Biochemist: How does a small protein grip a mostly helical surface where a few greasy side chains lie among acidic and polar ones? That is the problem posed by this site on the ferritin-like metal-binding protein YciE.

The target sequence is: MKIFSANIEDFRTLYTTHLEKALDMERKIVKALPKMVEHASDIDLSVALQNHLEETKIHVSKVQGLLERNTGEVKTSTCKVIDALATSAADTITDVTDPSVLDIALIAGAQEVEHHEIAVYGTLKAWARLLGLSNDVSILESIEADEIKADRLLTALSTRVNREADVAVPAYR

The starting design, a 78-residue minibinder, is: SARDEAVIQDTKRKLREALKKYADSRPELEAFGRDLRAEVDAIGGLAPATRAQLDKIFDLYQLRVDRQIAEVEAARRQ

The two are predicted to dock like this:
């Protein structure tokens, strides 16, 4: 109802500021994934993380394109959430000695990141719809779908990885 | 393609099993990887993207071999 006021311009700024945070987030994920691949002991996990690194580089380019179209420049705003998640992942790599337990922890950290990205891109997609930016919606949907797929792959992988780590109470018969 | 995906999944399964079977033997791990790569390279009709994925899988396998053997050697010093 207050569409006549300045709130549309404030909302466009909110949208573009959060695109800037998403770019910072994606660049930091690209920076963090190589150490996770290196420390993964399960081959399926290392392949999944490496494939996602390559996919995330594509997402960086897509978000850069969104910013160029919306603001005419490519700049970032700090994503404090990804900073905390990346620190937590780095601490885990330092602190966990057993390779199988480290795989469990790497999956957990990777899924925390995926769920944050799903929330970010789901929100940006909804805002792009409100702004009538149909091209942005299409791009954001594709990124969100990629993140959902990555999360589902990690969930499926976690079942075998968790079992093989031999941390569960032994099954009797 | 379903065939290409099956080759990828079969290759990953075999390499994972080799890492368990030959846990402390670099020569056996490396020979297994080399022999399987030759078998996979001989498969005809795979898409170029599938070939690229398989090459990546073998590179990651060697990286894991290097780390696994280093872990075994470190444990033996203790």
């Amino acid at each position: 109802m207050k569409i006549f006021s300045a709130n549309i311009e404030d909302f466009r700024t909110l949208y573009t500021t959060h695109l800037e945070k998403a770019l910072d987030m994606e660049r930091k994920i690209v920076k963090a994934l190589p150490k996770m691949v290196e420390h993964a002991s399960d081959i399926d996990l290392s392949v999944a993380l490496q494939n996602h690194l390559e996919e995330t580089k594509i997402h960086v380019s897509k978000v850069q394109g969104l910013l160029e179209r919306n603001t005419g420049e490519v700049k970032t705003s700090t994503c404090k959430v990804i900073d905390a998640l990346a620190t937590s992942a780095a601490d885990t790599i330092t602190d966990v000695t057993d390779p199988s337990v480290l795989d469990i922890a790497l999956i957990a950290g990777a899924q925390e990141v995926e769920h944050h990205e799903i929330a970010v891109y789901g929100t940006l997609k909804a805002w792009a719809r409100l702004l009538g930016l149909s091209n942005d919606v299409s791009i954001l949907e594709s990124i969100e779908a990629d993140e959902i797929k990555a999360d589902r792959l990690l969930t499926a992988l976690s079942t075998r990885v968790n079992r093989e780590a031999d941390v569960a109470v032994p099954a009797y018969r | 393609s379903a065939r290409d995906e099956a080759v990828i999944q079969d290759t990953k399964r075999k390499l994972r099993e080799a890492l368990k079977k030959y846990a402390d033997s670099r020569p056996e791990l490396e020979a297994f990887g080399r022999d399987l790569r030759a078998e996979v390279d001989a498969i005809g009709g795979l898409a170029p993207a599938t070939r690229a994925q398989l090459d990546k899988i073998f590179d990651l396998y060697q990286l894991r071999v290097d780390r696994q053997i280093a872990e075994v050697e470190a444990a033996r010093r203790q």

Structural biologist: It has to cover the hydrophobic groups while compensating any polar group that it cuts off from water. All the structures and binding outcomes we discuss are computational estimates, and none has been measured.

Biochemist: The first step changes the binder's lysine 56 to arginine. Is my colleague right to expect poorer binding than the start?

Structural biologist: Yes, predicted binding is weaker, so the start stands. Lys56, on the binder's third helix, lies against target Glu54 and forms a salt bridge with it. Arginine keeps the charge but cannot be placed reliably, so the contacts offer no firm explanation.

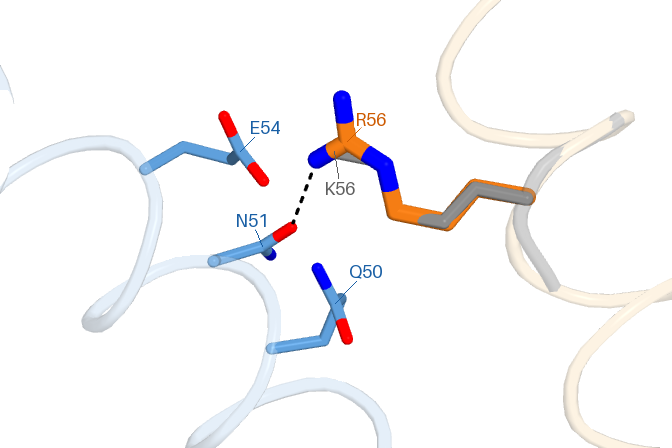
Lysine 56 to arginine, with the old side chain gray, the new one orange, and target Gln50, Asn51 and Glu54 blue. Dashes in these pictures mark polar contacts in a single prediction; only those that persist from model to model count as bonds in the text.

Biochemist: Tell me whether changing lysine 12 to leucine, on the binder's first helix, affects binding.

Structural biologist: It seems to: predicted binding improves, and Leu12 is carried forward. The lysine pairs with target Asp44 and touches target Val47, whereas leucine simply rests against Asp44. Binder Arg16 also loses its salt bridge to target Glu164. Exposed ion pairs often earn little, so a compact nonpolar side chain may be cheaper to bury here.

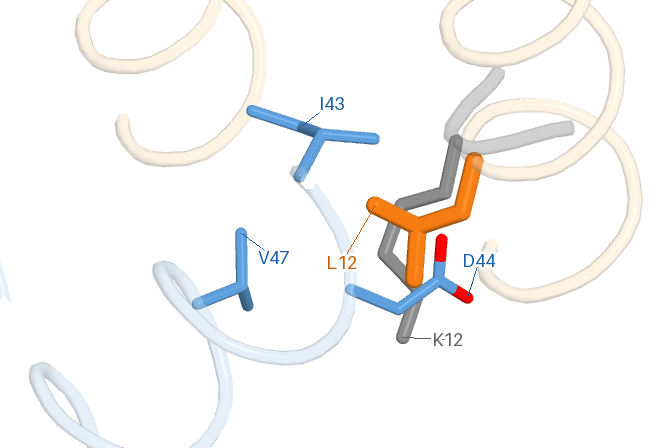
Lysine 12 to leucine, with target Ile43, Asp44 and Val47.

Biochemist: We are deciding what to keep. Should changing leucine 12 to phenylalanine give worse binding than the best design so far?

Structural biologist: Yes, far worse in the prediction, so leucine stays. Its contact with target Asp44 gives way to a ring with no dependable position. The larger, stiffer side chain may not fit, though that is an inference.

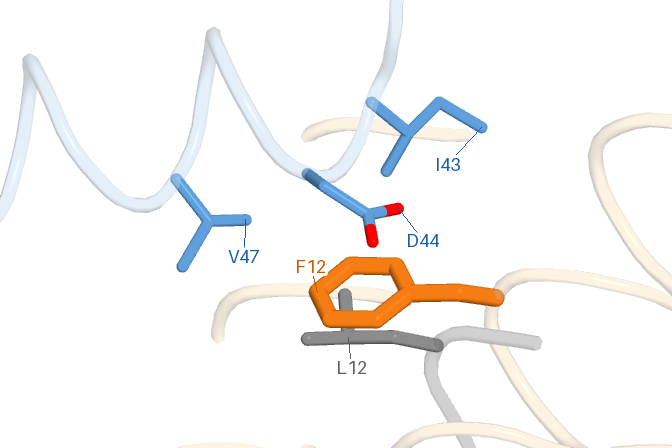
Leucine 12 to phenylalanine, with target Ile43, Asp44 and Val47.

Biochemist: Is it true, as my colleague thinks, that changing arginine 64 to lysine on the third helix weakens predicted binding?

Structural biologist: No, it is predicted to bind more strongly, and Lys64 is kept. Arginine merely leans on target Ser41. Lysine hydrogen-bonds to the target backbone at Val37, Glu38 and Ala40, and both touches and hydrogen-bonds to target Ser46. Its small ammonium group probably suits the carbonyl oxygens left free where the target helix ends. Binder Leu15 and Tyr61 also settle against target Ile43.

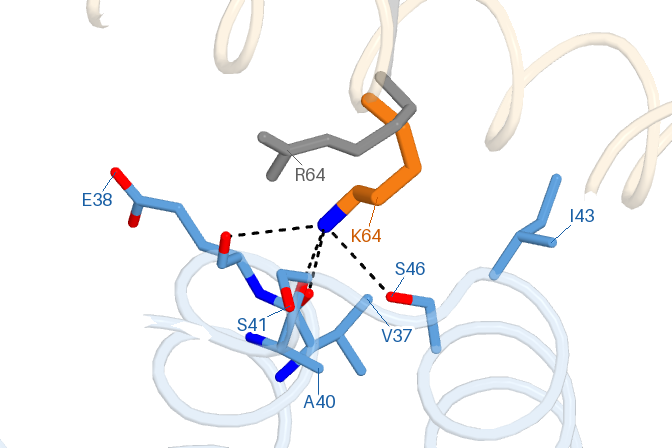
Arginine 64 to lysine, with target Val37, Glu38, Ala40, Ser41, Ile43 and Ser46.

Biochemist: Does changing arginine 67 to tyrosine, a turn further along, affect binding?

Structural biologist: It seems to: modelled binding weakens, so arginine remains. In this design Arg67 lies against target His39, while tyrosine only grazes that residue and target Glu38. The flexible, positive side chain probably reaches this surface more easily.

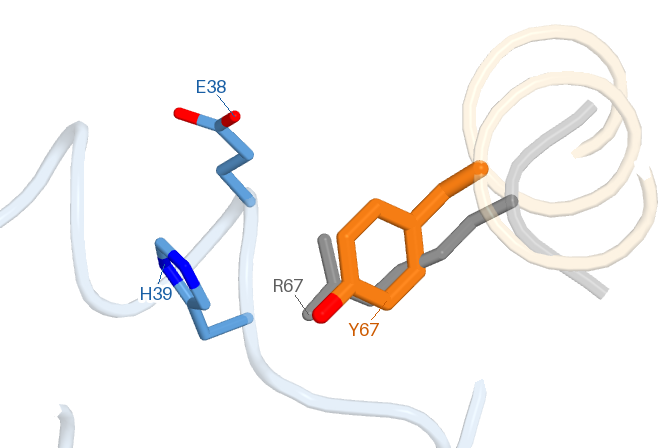
Arginine 67 to tyrosine, with target Glu38 and His39.

Biochemist: Should we expect leucine 60 to phenylalanine to bind worse than the best design so far?

Structural biologist: Yes, it is predicted to be worse, and we keep leucine. From the middle of the third helix, Leu60 covers target Val47 and Gln50. Phenylalanine also reaches target Val37, Ile43 and Ser46, but binder Lys64 loses its bonds to the backbone of target Val37 and Glu38. Binder Arg67 leaves target His39 for the backbone of Glu38 and Ala40. The ring seems to gain contact at the lysine's expense.

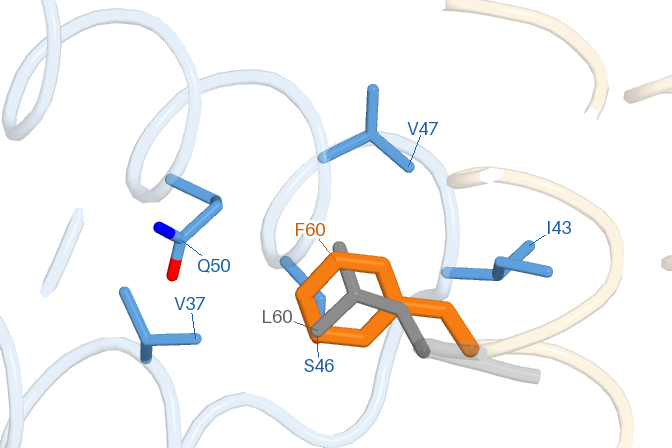
Leucine 60 to phenylalanine, with target Val37, Ile43, Ser46, Val47 and Gln50.

Biochemist: My colleague expects poorer binding from lysine 64 to alanine. What is your opinion?

Structural biologist: The prediction agrees, by a large margin, so Lys64 stays. Alanine has neither the reach nor the donor group for the lysine's bonds to the target backbone and Ser46. Binder Leu15 and Tyr61 also come off target Ile43, and binder Leu12 shifts from target Asp44 to Val47. Binder Arg67 gains backbone bonds to target Glu38 and Ala40, apparently too little to compensate.

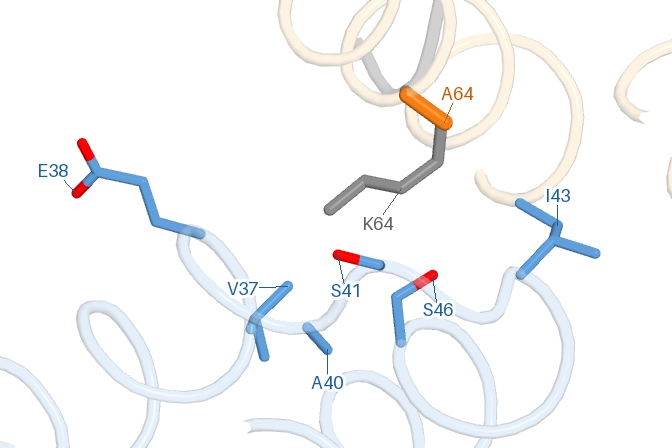
Lysine 64 to alanine, with target Val37, Glu38, Ala40, Ser41, Ile43 and Ser46.

Biochemist: Tell me whether glutamate 71 to arginine makes a difference.

Structural biologist: It seems to: computed binding improves, making this the best design so far. Glu71, late in the third helix, has no lasting contact, whereas arginine reaches target Pro99. Binder Arg67 now lies against target Glu38 and bonds to its backbone, and binder Lys56 meets target Gln50. Reversing the charge may also help beside an acidic surface.

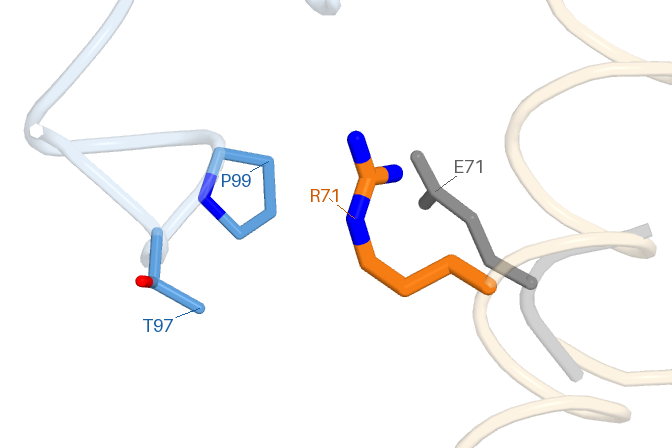
Glutamate 71 to arginine, with target Thr97 and Pro99.

Biochemist: With Arg71 in the binder, should arginine 67 to tyrosine bind worse than the best design so far?

Structural biologist: Yes, the prediction is again worse, and Arg67 stays. Tyrosine touches target His39 but gives up the arginine's salt bridge, backbone hydrogen bond and packing with target Glu38. Binder Lys64 also loses touch with target Ser41. A new bond from binder Arg71 to the backbone of target Thr97 does not appear to repay those losses.

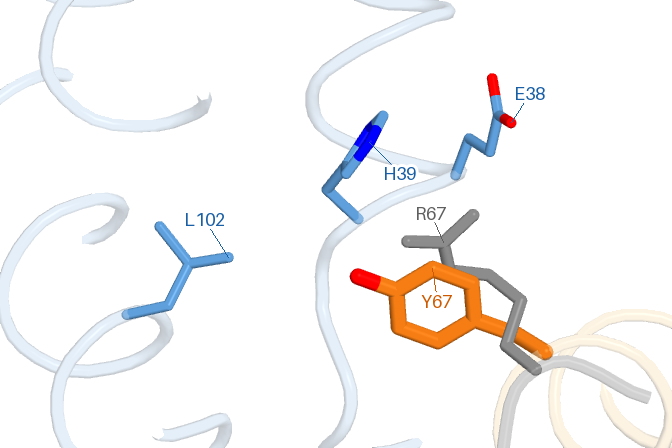
Arginine 67 to tyrosine, with target Glu38, His39 and Leu102.

Biochemist: Is my colleague right that leucine 15 to lysine, on the first helix, should bind more poorly?

Structural biologist: Yes, predicted binding falls, so leucine is retained. Both side chains lie against target Ile43, so the contacts alone don't explain it. Bringing a charge next to that hydrophobic residue may carry a desolvation cost.

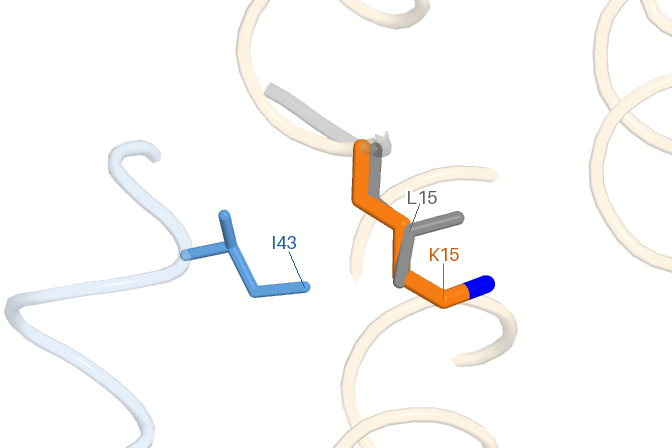
Leucine 15 to lysine, with target Ile43.

Biochemist: Does the step from leucine 60 to histidine affect binding?

Structural biologist: It seems to: predicted binding weakens sharply, and Leu60 stays. Histidine still touches target Val47 and adds contact and a hydrogen bond with target Ser46, but leaves target Gln50. Binder Lys56 loses Gln50 too, binder Gln53 loses its hydrogen bond to target Asn51, and binder Lys64 parts from target Ser41. Both rings tried here seem to disturb their neighbours, and burying a polar one may cost more.

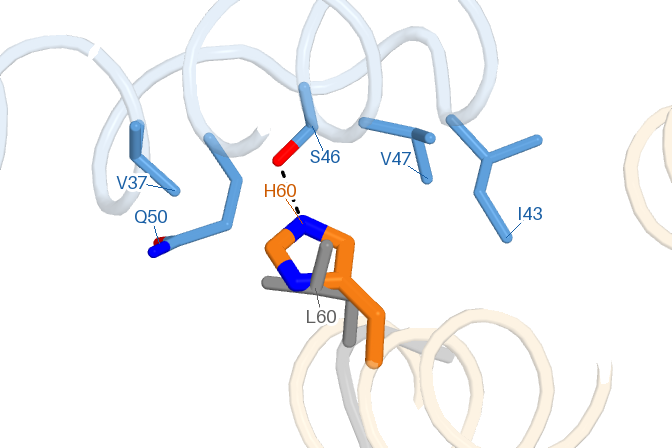
Leucine 60 to histidine, with target Val37, Ile43, Ser46, Val47 and Gln50.

Biochemist: In choosing what to keep, should we expect worse binding from alanine 49 to glutamate?

Structural biologist: No, it is predicted to bind about the same, and the change is not adopted. Neither residue, near the start of the binder's third helix, makes steady contact with the target.

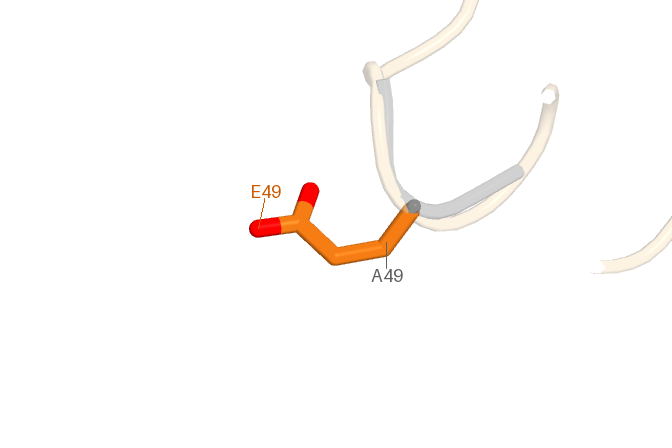
Alanine 49 to glutamate, with no target residue close enough to draw.

Biochemist: My colleague thinks leucine 15 to proline should bind more poorly. Is that so?

Structural biologist: Yes, far more poorly in the prediction, so Leu15 remains. Proline only brushes target Ile43, which leucine covers. Binder Leu19 loses Ile43 as well, and binder Gln53 loses its bond to target Asn51, although binder Leu12 gains target Val47. Proline lacks a backbone amide hydrogen and probably distorts the first helix.

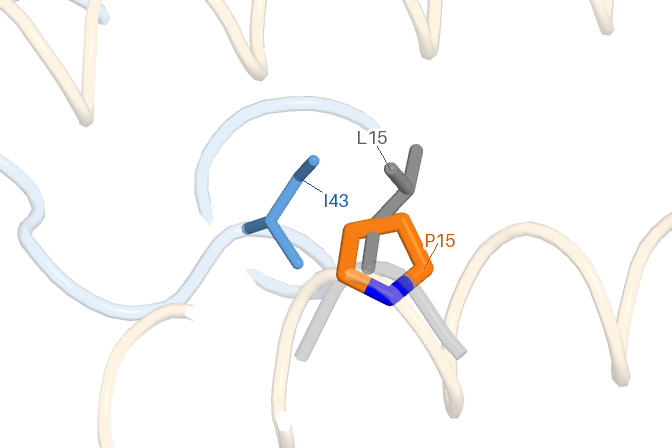
Leucine 15 to proline, with target Ile43.

Biochemist: Tell me whether aspartate 10 to alanine affects binding.

Structural biologist: It doesn't appear to in the prediction, so Asp10 stays. Although it sits on the binder's first helix, neither it nor alanine engages the target consistently.

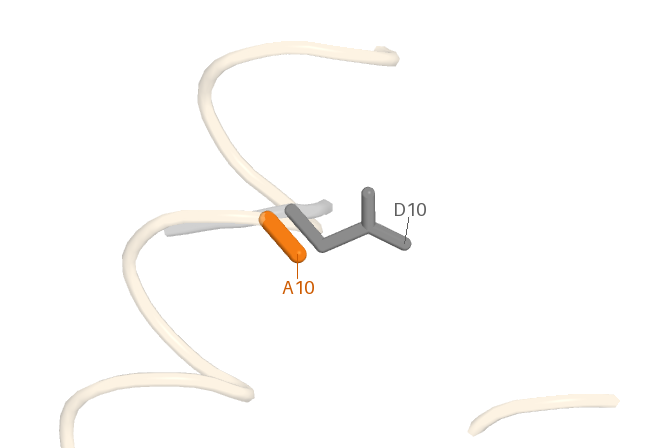
Aspartate 10 to alanine, with no target residue close enough to draw.

Biochemist: Should leucine 63 to arginine bind worse than the best design so far?

Structural biologist: No, expected binding is about the same, and leucine stays. From the third helix, leucine skims target Glu38, while arginine skims target Val37 and Gln50. Binder Lys64 loses contact with target Ser41, which suggests that this contact alone matters little.

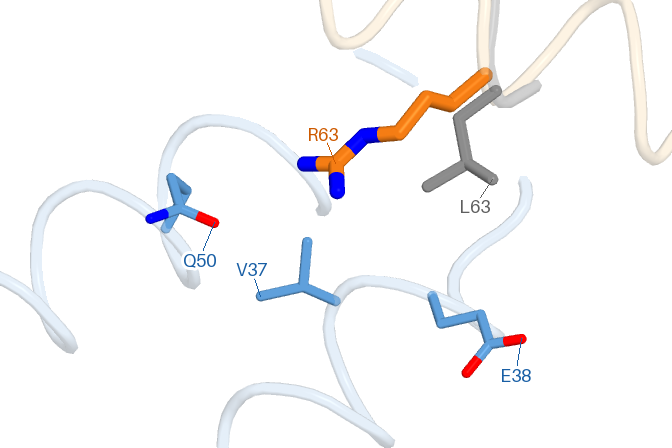
Leucine 63 to arginine, with target Val37, Glu38 and Gln50.

Biochemist: Which design is best overall?

Structural biologist: The one combining lysine 12 to leucine, arginine 64 to lysine and glutamate 71 to arginine. It is predicted to bind far better than the start, and its interface is modelled with confidence.

Its sequence is: SARDEAVIQDTLRKLREALKKYADSRPELEAFGRDLRAEVDAIGGLAPATRAQLDKIFDLYQLKVDRQIARVEAARRQ

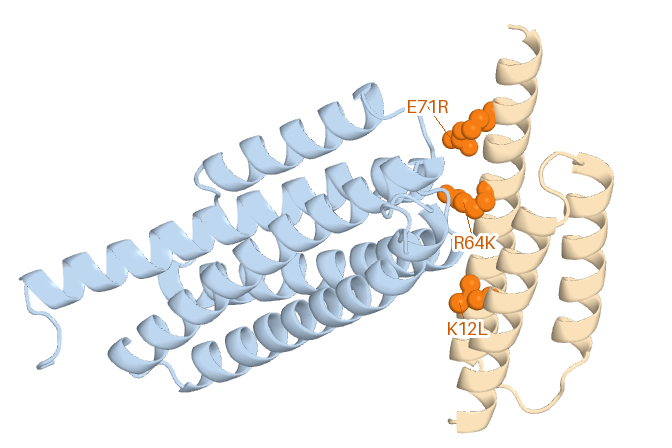
The whole final complex, with the target pale blue, the binder pale orange, and side chains that differ from the start as orange spheres.

Biochemist: So what does this target want from a binder?

Structural biologist: The predictions favor a nonpolar centre, with binder Leu15, Leu19 and Tyr61 around target Ile43, binder Ile57 and Leu60 over target Val47, and binder Leu12 against target Asp44. Beside that centre they favor lysine at binder position 64, donating hydrogen bonds to the end of the target helix and to Ser46. Even arginine is a poorer substitute there.

Around the rim, the favored design sets positive side chains against the target's acids: binder Arg16 with Asp44, Lys20 with Glu164, Lys56 with Glu54, and Arg67 with Glu38. Binder Gln53 bonds to target Asn51, and binder Arg71 extends the interface to target Pro99. Positions 16, 19, 20, 53, 57 and 61 are not varied in these steps, so their roles rest on modelled contacts alone.

In the binder, the predictions argue against lysine or phenylalanine at 12, lysine or proline at 15, arginine at 56, phenylalanine or histidine at 60, alanine at 64, tyrosine at 67 and glutamate at 71. They are indifferent to the changes tried at 10, 49 and 63, which have little or no contact. At the centre, they favor a side chain that preserves its neighbours' interactions over one that simply touches more of the target.